# Substitutions in a nanobody against a Dyadobacter HMA domain

The target was an HMA domain-containing protein from Dyadobacter, possibly one domain of a longer chain. Its site was a face of β-strands, bearing hydrophobic and basic side chains and bordered by acidic loops.

Target sequence: MVEIFKTNVEKPNQARILINLIQLTFNGYAATFDLEDCDKVLRIKSADCEICAKSVIRVIRQSGFQAEILEDENQTTTLYSTKLSSLFQ

Starting nanobody: QVQLVESGGGLVQAGGSLRLSCAASGSTFIFDKMGWYRQAPGKQREVVATSYSGGRTKYADSVKGRFTISRDNDKNTVDLQMNNLKPEDTADYYCRASHLSYSGINYDYWGQGTQVTVSS

Predicted structure:
């Protein structure tokens, strides 16, 4: 199971600290940041348990940063476009 | 060994369309993240579009409404439909795929790139 967050984490050392904190706080979560992304994306993966997005966001906020679930940027008007929410769920 | 191979680049007039395709081989897993990056001469590489395994997508502001990313997990491919192309879209386009292991190791893979040239 994978969950994706938008954050404001800027520096690699901050990201590393948060990765360690998340993995210690939540049993079975794996985490990484894509800091090259303008949204400073956090990816969380778990094999067996559901990902509690609210708890992850709370941990990030308690560390002095912001996080929210990354929203889908689906395009509805292209001729070739496949609606991701309807076809890939 | 994972390899990413891009195709579909070329020369097109402004206002035209191209479809880029990236095929991943050598993996036994579904990538968490697949996407397209570009680098114009003398510029830093920038993200163009990203598709996450859960079905979410995101786009650079400069391409929203013109580019559409799509993914086929069965074929392990990611495509970029580029419409209403502009000269500023001229760049080398690179496929990227990432896999976060359950042990917390992130693996990144890059293609060799495909050139897109948009003439006025």
């Amino acid at each position: 199971m994978v969950e994706i967050f938008k954050t404001n984490v800027e520096k690699p050392n901050q990201a590393r600290i948060l990765i360690n904190l998340i993995q210690l706080t939540f049993n079975g979560y794996a985490a990484t940041f894509d800091l090259e992304d303008c949204d400073k994306v956090l990816r969380i993966k778990s094999a067996d348990c559901e990902i509690c997005a609210k708890s992850v966001i709370r941990v990030i906020r308690q560390s002095g940063f912001q996080a929210e679930i990354l929203e889908d940027e689906n395009q509805t008007t292209t001729l070739y476009s496949t609606k991701l929410s309807s076809l890939f769920q | 060994q994972v390899q990413l191979v891009e195709s579909g680049g070329g020369l097109v007039q402004a206002g035209g369309s191209l479809r880029l395709s990236c095929a991943a081989s050598g993996s036994t897993f579904i990538f968490d993240k697949m996407g397209w990056y570009r680098q114009a001469p003398g510029k830093q590489r920038e993200v163009v579009a990203t598709s996450y395994s859960g079905g979410r997508t995101k786009y650079a502001d400069s391409v929203k409404g013109r580019f559409t990313i799509s993914r086929d997990n069965d074929k392990n491919t990611v495509d970029l439909q580029m419409n209403n192309l502009k000269p500023e879209d001229t760049a080398d386009y690179y496929c990227r795929a990432s896999h976060l292991s359950y042990s917390g190791i992130n693996y990144d893979y890059w293609g060799q790139g495909t050139q897109v040239t948009v003439s006025s």

All structures and outcomes here are a model's predictions, unverified by measurement. Numbering is sequential along each chain and follows no antibody scheme. A script chose the substitutions, building each variant on the running best, initially the starting nanobody. Residues belong to the nanobody unless assigned to the target.

## Ser98 to Tyr, His99 to Asp

In CDR3, Ser98 grazed target Arg43 and His99 grazed target Lys45. The variant was far less likely to bind, by the model, which could not place it reliably. Such faint original contacts did not explain the loss.

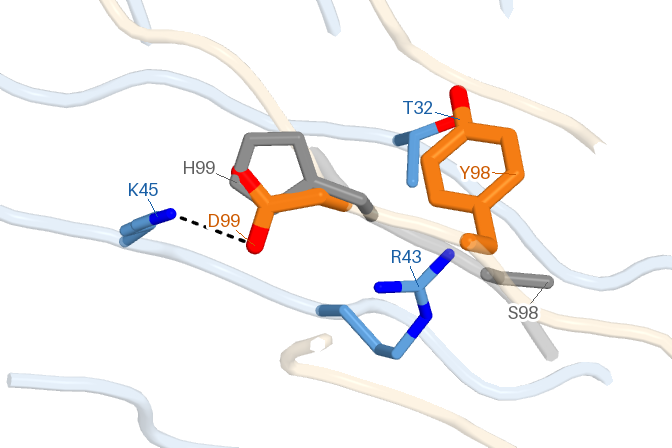
Ser98 to Tyr and His99 to Asp near target Arg43 and Lys45, with old side chains gray, new ones orange and target residues blue. These views use one predicted model apiece and draw its polar contacts as dashes; only those that persist from model to model count as bonds in the text.

## Tyr52 to Gly, Tyr59 to Trp

In CDR2, Tyr52 lay against target Ile4, Arg43 and Leu70, while Tyr59's backbone hydrogen-bonded to target Glu73. Predicted binding was about unchanged. Neither new residue kept a steady contact, but the nanobody shifted and Arg56 paired with target Asp37 and Asp39, perhaps compensating.

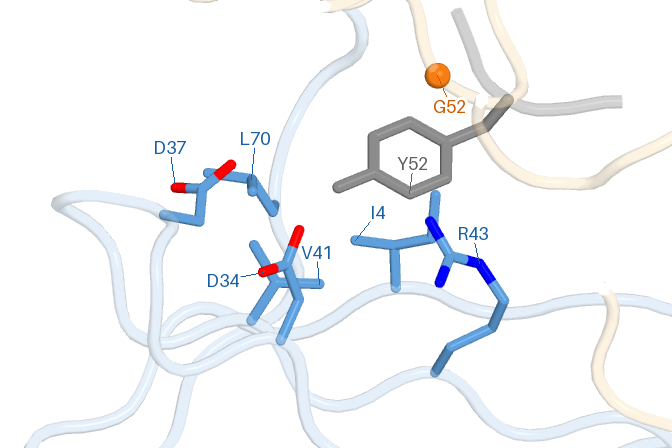
Tyr52 to Gly, with target Ile4, Arg43 and Leu70.

## Asp32 to Glu, Lys33 to Asn, Lys58 to Tyr, Leu100 to Ile

CDR1's Asp32 formed salt bridges with target Arg43 and Lys45, and Lys33 with target Asp34 and Glu36. Lys58 in CDR2 paired with target Asp37 and Asp39; Leu100 in CDR3 covered target Ala30, Ala31, Thr32 and Lys45. The predicted loss was large, with no dependable complex. Disturbing several charge pairs together may have been responsible.

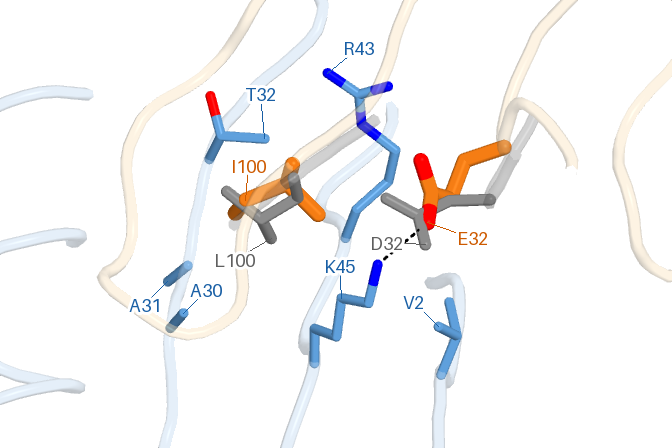
Asp32 to Glu and Leu100 to Ile, with target Thr32, Arg43 and Lys45.

## Thr50 to Ser, Tyr52 to Asn, Ser53 to Ile, Lys58 to Leu

Within CDR2, Thr50 had no lasting contact, Ser53 brushed target Val2, and Tyr52 and Lys58 both touched target Leu70. The set was expected to hurt badly. Its placement was uncertain, and no single substitution could be blamed.

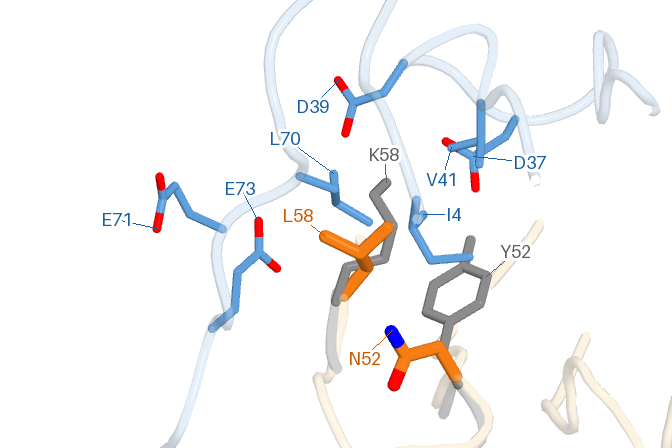
Tyr52 to Asn and Lys58 to Leu, overlaid on the earlier pose near target Ile4, Asp39 and Leu70.

## Tyr52 to Phe, Arg56 to Lys

Tyr52 rested on the target's strands; CDR2's Arg56 paired with target Glu3 and hydrogen-bonded to target Leu70's backbone. The variant was level with the running best by the score. Phe52 kept the ring contacts and added target Val41, and Lys56 kept the polar bonds. Preserving ring and charge probably preserved their roles.

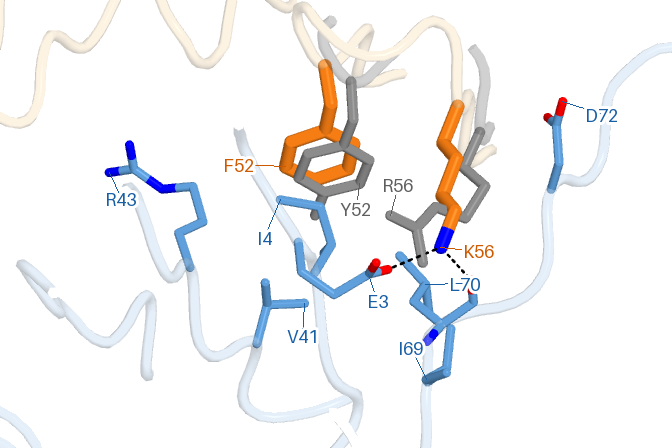
Tyr52 to Phe and Arg56 to Lys, with target Glu3, Val41 and Leu70.

## Asp32 to Tyr, Lys33 to Arg, Arg56 to Lys, Thr57 to Ala

Asp32, Lys33 and Arg56 all made salt bridges, and CDR2's Thr57 hydrogen-bonded to target Asp72 and Glu73. The substitutions were predicted to impair binding severely, leaving no credible pose. Losing the acid opposite target Arg43 and Lys45 was one plausible cause.

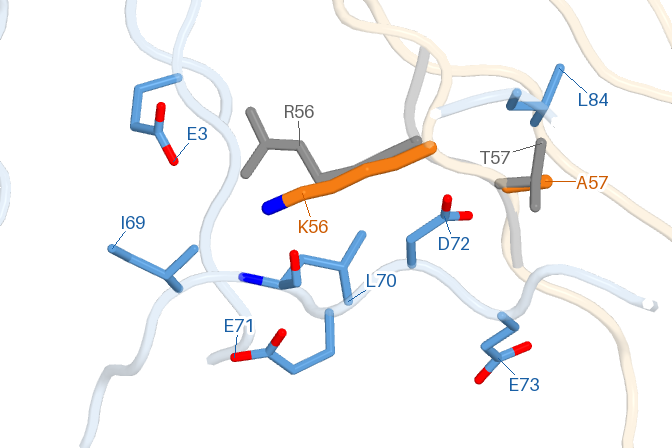
Arg56 to Lys and Thr57 to Ala, overlaid on the earlier pose near target Glu3, Asp72 and Glu73.

## Leu100 to Met

Leu100 covered target Ala30 through Thr32 and leaned on target Lys45. This lone substitution brought a predicted loss. Met100 kept the backbone hydrogen bond to target Lys45 but no longer nestled against that residue, and Asn106 lost its packing with target Thr32. Branched leucine probably fitted this patch better than flexible methionine.

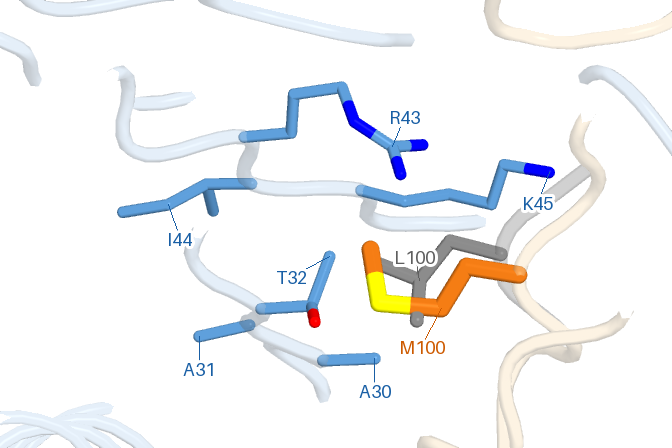
Leu100 to Met, with target Ala30, Thr32 and Lys45.

## Tyr52 to Phe, Arg56 to Asn, Lys58 to Tyr, Asn106 to Asp

Tyr52 touched target Ile4, Arg56 and Lys58 paired with target acids, and CDR3's Asn106 hydrogen-bonded to target Arg43. The variant was inferior by the score. Phe52 kept its contacts, but positions 56 and 58 lost their salt bridges. Asp106 paired with target Arg43 while approaching target Asp34, so repulsion may have offset that attraction.

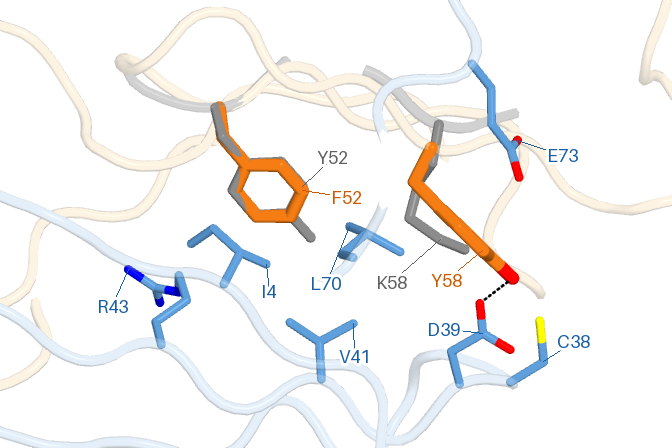
Tyr52 to Phe and Lys58 to Tyr, with target Ile4, Asp39 and Leu70.

## Asp32 to Asn, Tyr59 to Met, Leu100 to His, Tyr102 to Arg

Asp32, Leu100 and CDR3's Tyr102 converged on target Lys45, while Tyr59 bonded to target Glu73. Binding became far less likely, by the model, and no trustworthy arrangement emerged. Removing an acid and adding a base near that lysine may have been unfavorable.

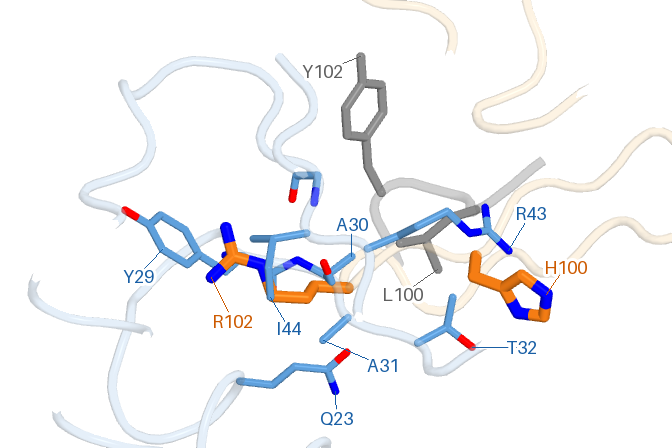
Leu100 to His and Tyr102 to Arg, overlaid on the earlier pose near target Ala30 and Lys45.

## Gly55 to Asp, Thr57 to Gly, Tyr59 to Gly, Arg96 to His

Gly55 skimmed target Asp72, Thr57 and Tyr59 hydrogen-bonded along that same loop, and CDR3's Arg96 paired with target Glu36. The set was expected to make little difference. Those bonds disappeared and Asp55 made only glancing contact. However, the pose moved and framework Arg45 took up target Glu36, possibly cushioning the loss.

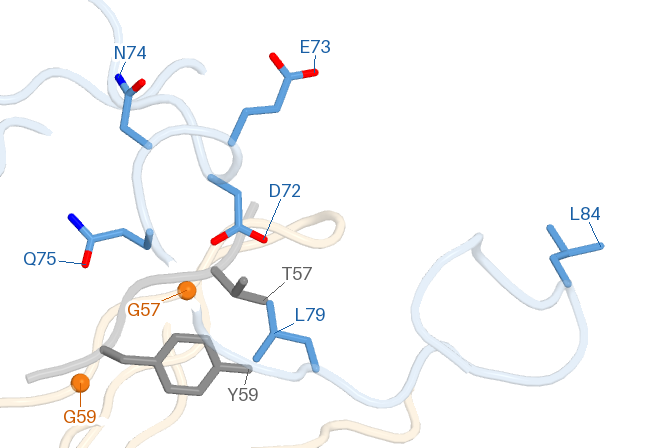
Thr57 to Gly and Tyr59 to Gly, with target Asp72, Glu73 and Asn74.

## Arg56 to Lys, Thr57 to His

Arg56 linked target Glu3 and Leu70, beside Thr57's bonds to target Asp72 and Glu73. The pair was predicted to improve binding and became the running best. Those bonds survived, Lys56 lay against target Leu70 and Glu71, and His57 added packing and hydrogen bonding with target Asn74. Lys56 had been neutral alongside Phe52, suggesting that histidine's reach mattered, though it was never tested alone.

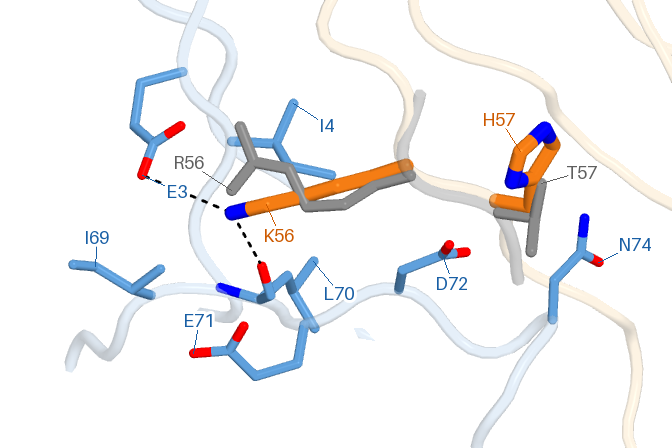
Arg56 to Lys and Thr57 to His, with target Glu3, Asp72 and Asn74.

## Gly54 to Asn

Gly54 in CDR2 had no persistent target contact. Its replacement gave a predicted gain and was carried forward. Asn54 settled against target Val2 and hydrogen-bonded to its backbone, although Lys56 left target Ile4. A short amide side chain apparently suited the accessible backbone of this strand.

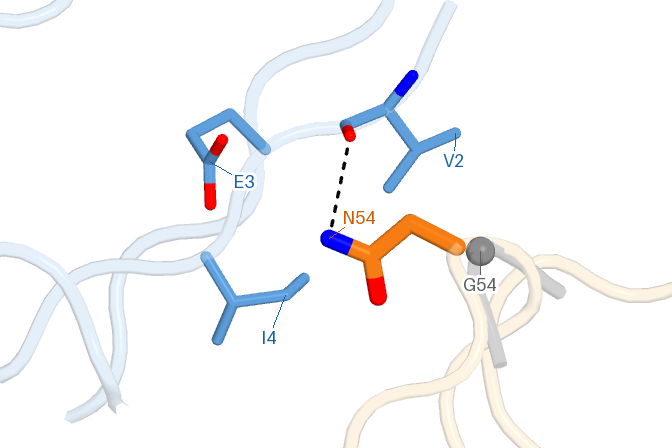
Gly54 to Asn, with target Val2, Glu3 and Ile4.

## His57 to Phe, Lys58 to Ser, Leu100 to Phe, Tyr102 to Arg

His57 bonded to target Asp72 through Asn74, Lys58 paired with target Asp37 and Asp39, and Leu100 and Tyr102 touched target Lys45. The variant was far inferior by the score. Phe57 lost the hydrogen bonds, Ser58 made scant contact, and Asp32 lost its salt bridge to target Arg43. These losses presumably outweighed Phe100's new contact with target Arg43 and Arg102's bonds to target Gln23 and Tyr29.

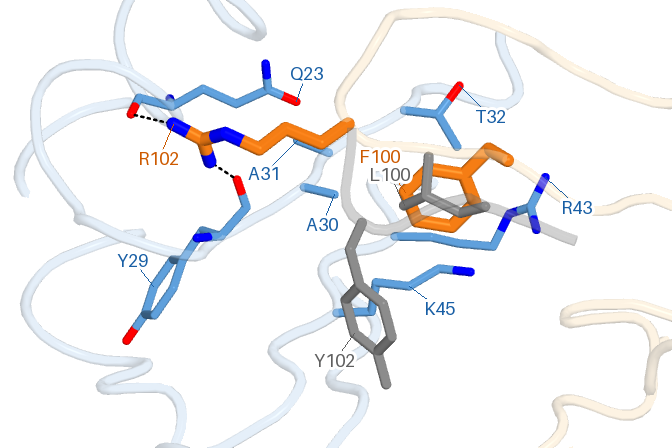
Leu100 to Phe and Tyr102 to Arg, with target Gln23, Arg43 and Lys45.

## Tyr52 to Lys, Ser53 to Arg, Tyr59 to Asn, Gly104 to Leu

Tyr52 touched target Ile4, Val41 and Arg43, and Tyr59 engaged target Glu73 and Asn74. Ser53 brushed target Val2, as CDR3's Gly104 did target Gln23 and Ala30. A large predicted loss followed, without a reliable pose. Added positive charge near target Arg43 may have contributed.

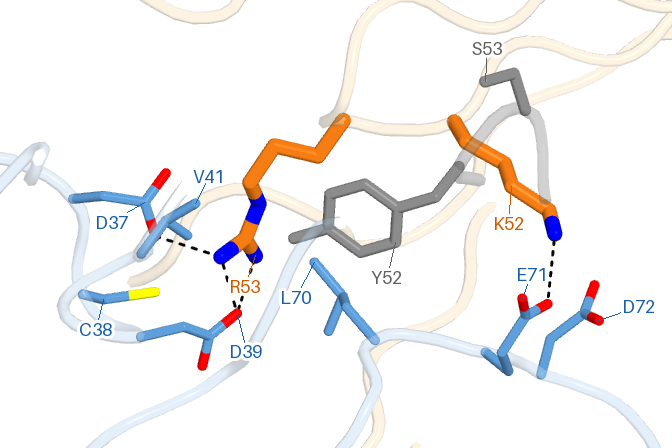
Tyr52 to Lys and Ser53 to Arg, with target Asp37, Val41 and Leu70.

## Ile30 to Ser, Lys33 to Met, Lys58 to Leu, Tyr102 to Phe

CDR1's Ile30 had no regular contact. Lys33 paired with target Asp34 and Glu36 but sat near like-charged target Arg43. Lys58 paired with target Asp37 and Asp39, and Tyr102 lay along target Lys45 through Ala47.

The variant was more likely to bind, by the model, and became the running best. Ser30 stayed clear, Met33 made only light contact, Leu58 met target Ile4, Leu70 and Glu73, and Phe102 kept the ring contacts. Framework Tyr37 bonded to target Asp37, and framework Arg45 to target Glu36. Relieved repulsion at 33 and hydrophobic packing at 58 may have helped, but Leu58 had also appeared in a much poorer variant, so the credit belonged to the set.

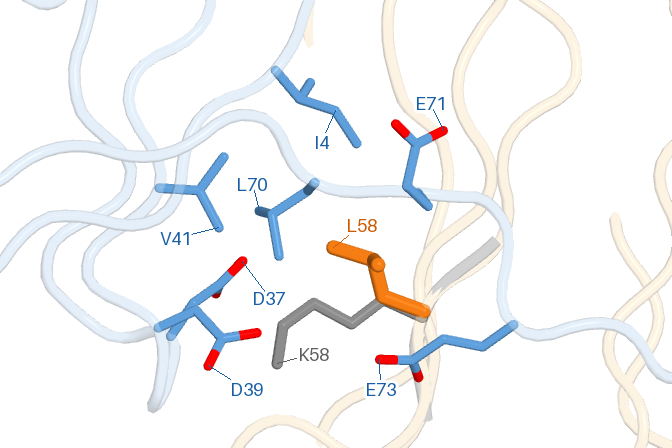
Lys58 to Leu, with target Ile4, Leu70 and Glu73.

## Tyr52 to Trp, Arg96 to Met, Ser98 to Gly, Ser101 to Asn

Tyr52 touched target Ile4 and Arg43. In CDR3, Arg96 now paired with target Asp34, Ser98 hydrogen-bonded to target Arg43, and Ser101 grazed target Ala30. The set was expected to hurt greatly, and the model found no convincing placement. Lost polar partners or tryptophan's bulk could have been responsible.

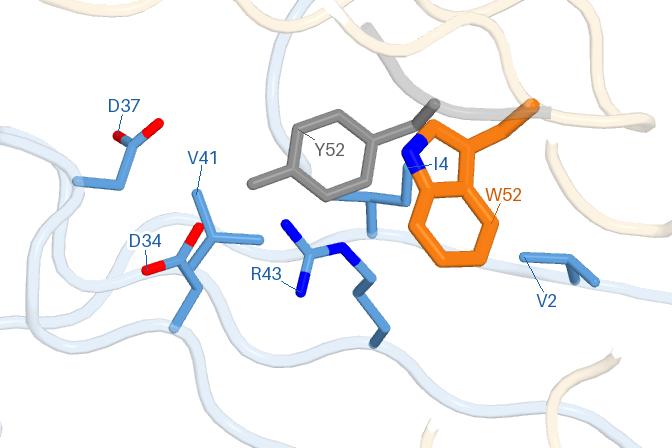
Tyr52 to Trp, with target Ile4, Val41 and Arg43.

## Ser53 to Val, Leu100 to Tyr

Ser53 skimmed target Val2, and Leu100 still sat between target Ala30 through Thr32 and Lys45. The pair was predicted to impair binding sharply. Val53 met target Val2 and Tyr100 hydrogen-bonded to target Gln23, but positions 100 and 32 both lost packing against target Lys45. That echoed Met100, suggesting that fit around this lysine mattered more than added contacts.

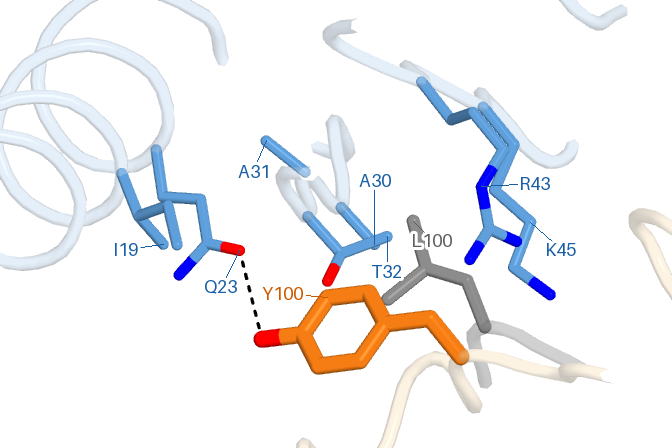
Leu100 to Tyr, with target Gln23, Thr32 and Lys45.

## Asp32 to Ala, Gly55 to Trp, Lys56 to His, Ser98 to Gly

Asp32 and Ser98 both engaged target Arg43, Gly55 brushed target Asp72, and Lys56 paired with target Glu3 and Glu71. The predicted loss was large and the pose unresolved. Removing charged partners from both the basic and acidic patches was a likely cause.

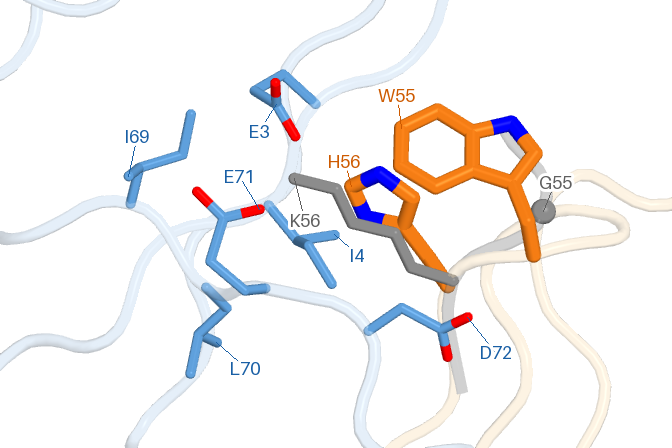
Gly55 to Trp and Lys56 to His, overlaid on the earlier pose near target Glu3, Glu71 and Asp72.

## The resulting nanobody and the target's preferences

The overall best carried Ile30 to Ser, Lys33 to Met, Gly54 to Asn, Arg56 to Lys, Thr57 to His, Lys58 to Leu and Tyr102 to Phe. It was far superior to the start by the score, with a confidently modelled interface.

Final nanobody: QVQLVESGGGLVQAGGSLRLSCAASGSTFSFDMMGWYRQAPGKQREVVATSYSNGKHLYADSVKGRFTISRDNDKNTVDLQMNNLKPEDTADYYCRASHLSFSGINYDYWGQGTQVTVSS

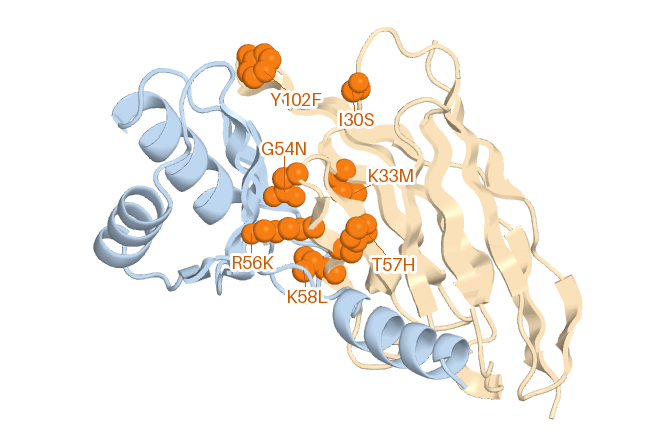
The whole final complex, with the target pale blue, the nanobody pale orange and side chains differing from the start as orange spheres.

Around target Arg43 and Lys45, the predictions favored aspartate at 32, serine at 98, leucine at 100 and an aromatic ring at 102. Every variant replacing Asp32, Ser98 or Leu100 fared worse, although only Leu100 was changed alone.

In CDR2, they favored a short amide at 54 for target Val2's backbone, a positive charge at 56 for target Glu3 and Glu71, and histidine at 57 for the target loop from Asp72 to Asn74. Leucine at 58 suited target Ile4 and Leu70 in the final combination. Tyrosine or phenylalanine served at 52, though glycine was tolerated in a shifted pose. Framework Tyr37, Arg45 and Lys64 supplied polar partners for the target's acidic loops.

The predictions argued against removing the acid at 32, reshaping the side chain at 100, or placing like charges together. They did not reward every salt bridge: the best design gave up those at 33 and 58 while keeping the contacts around target Lys45.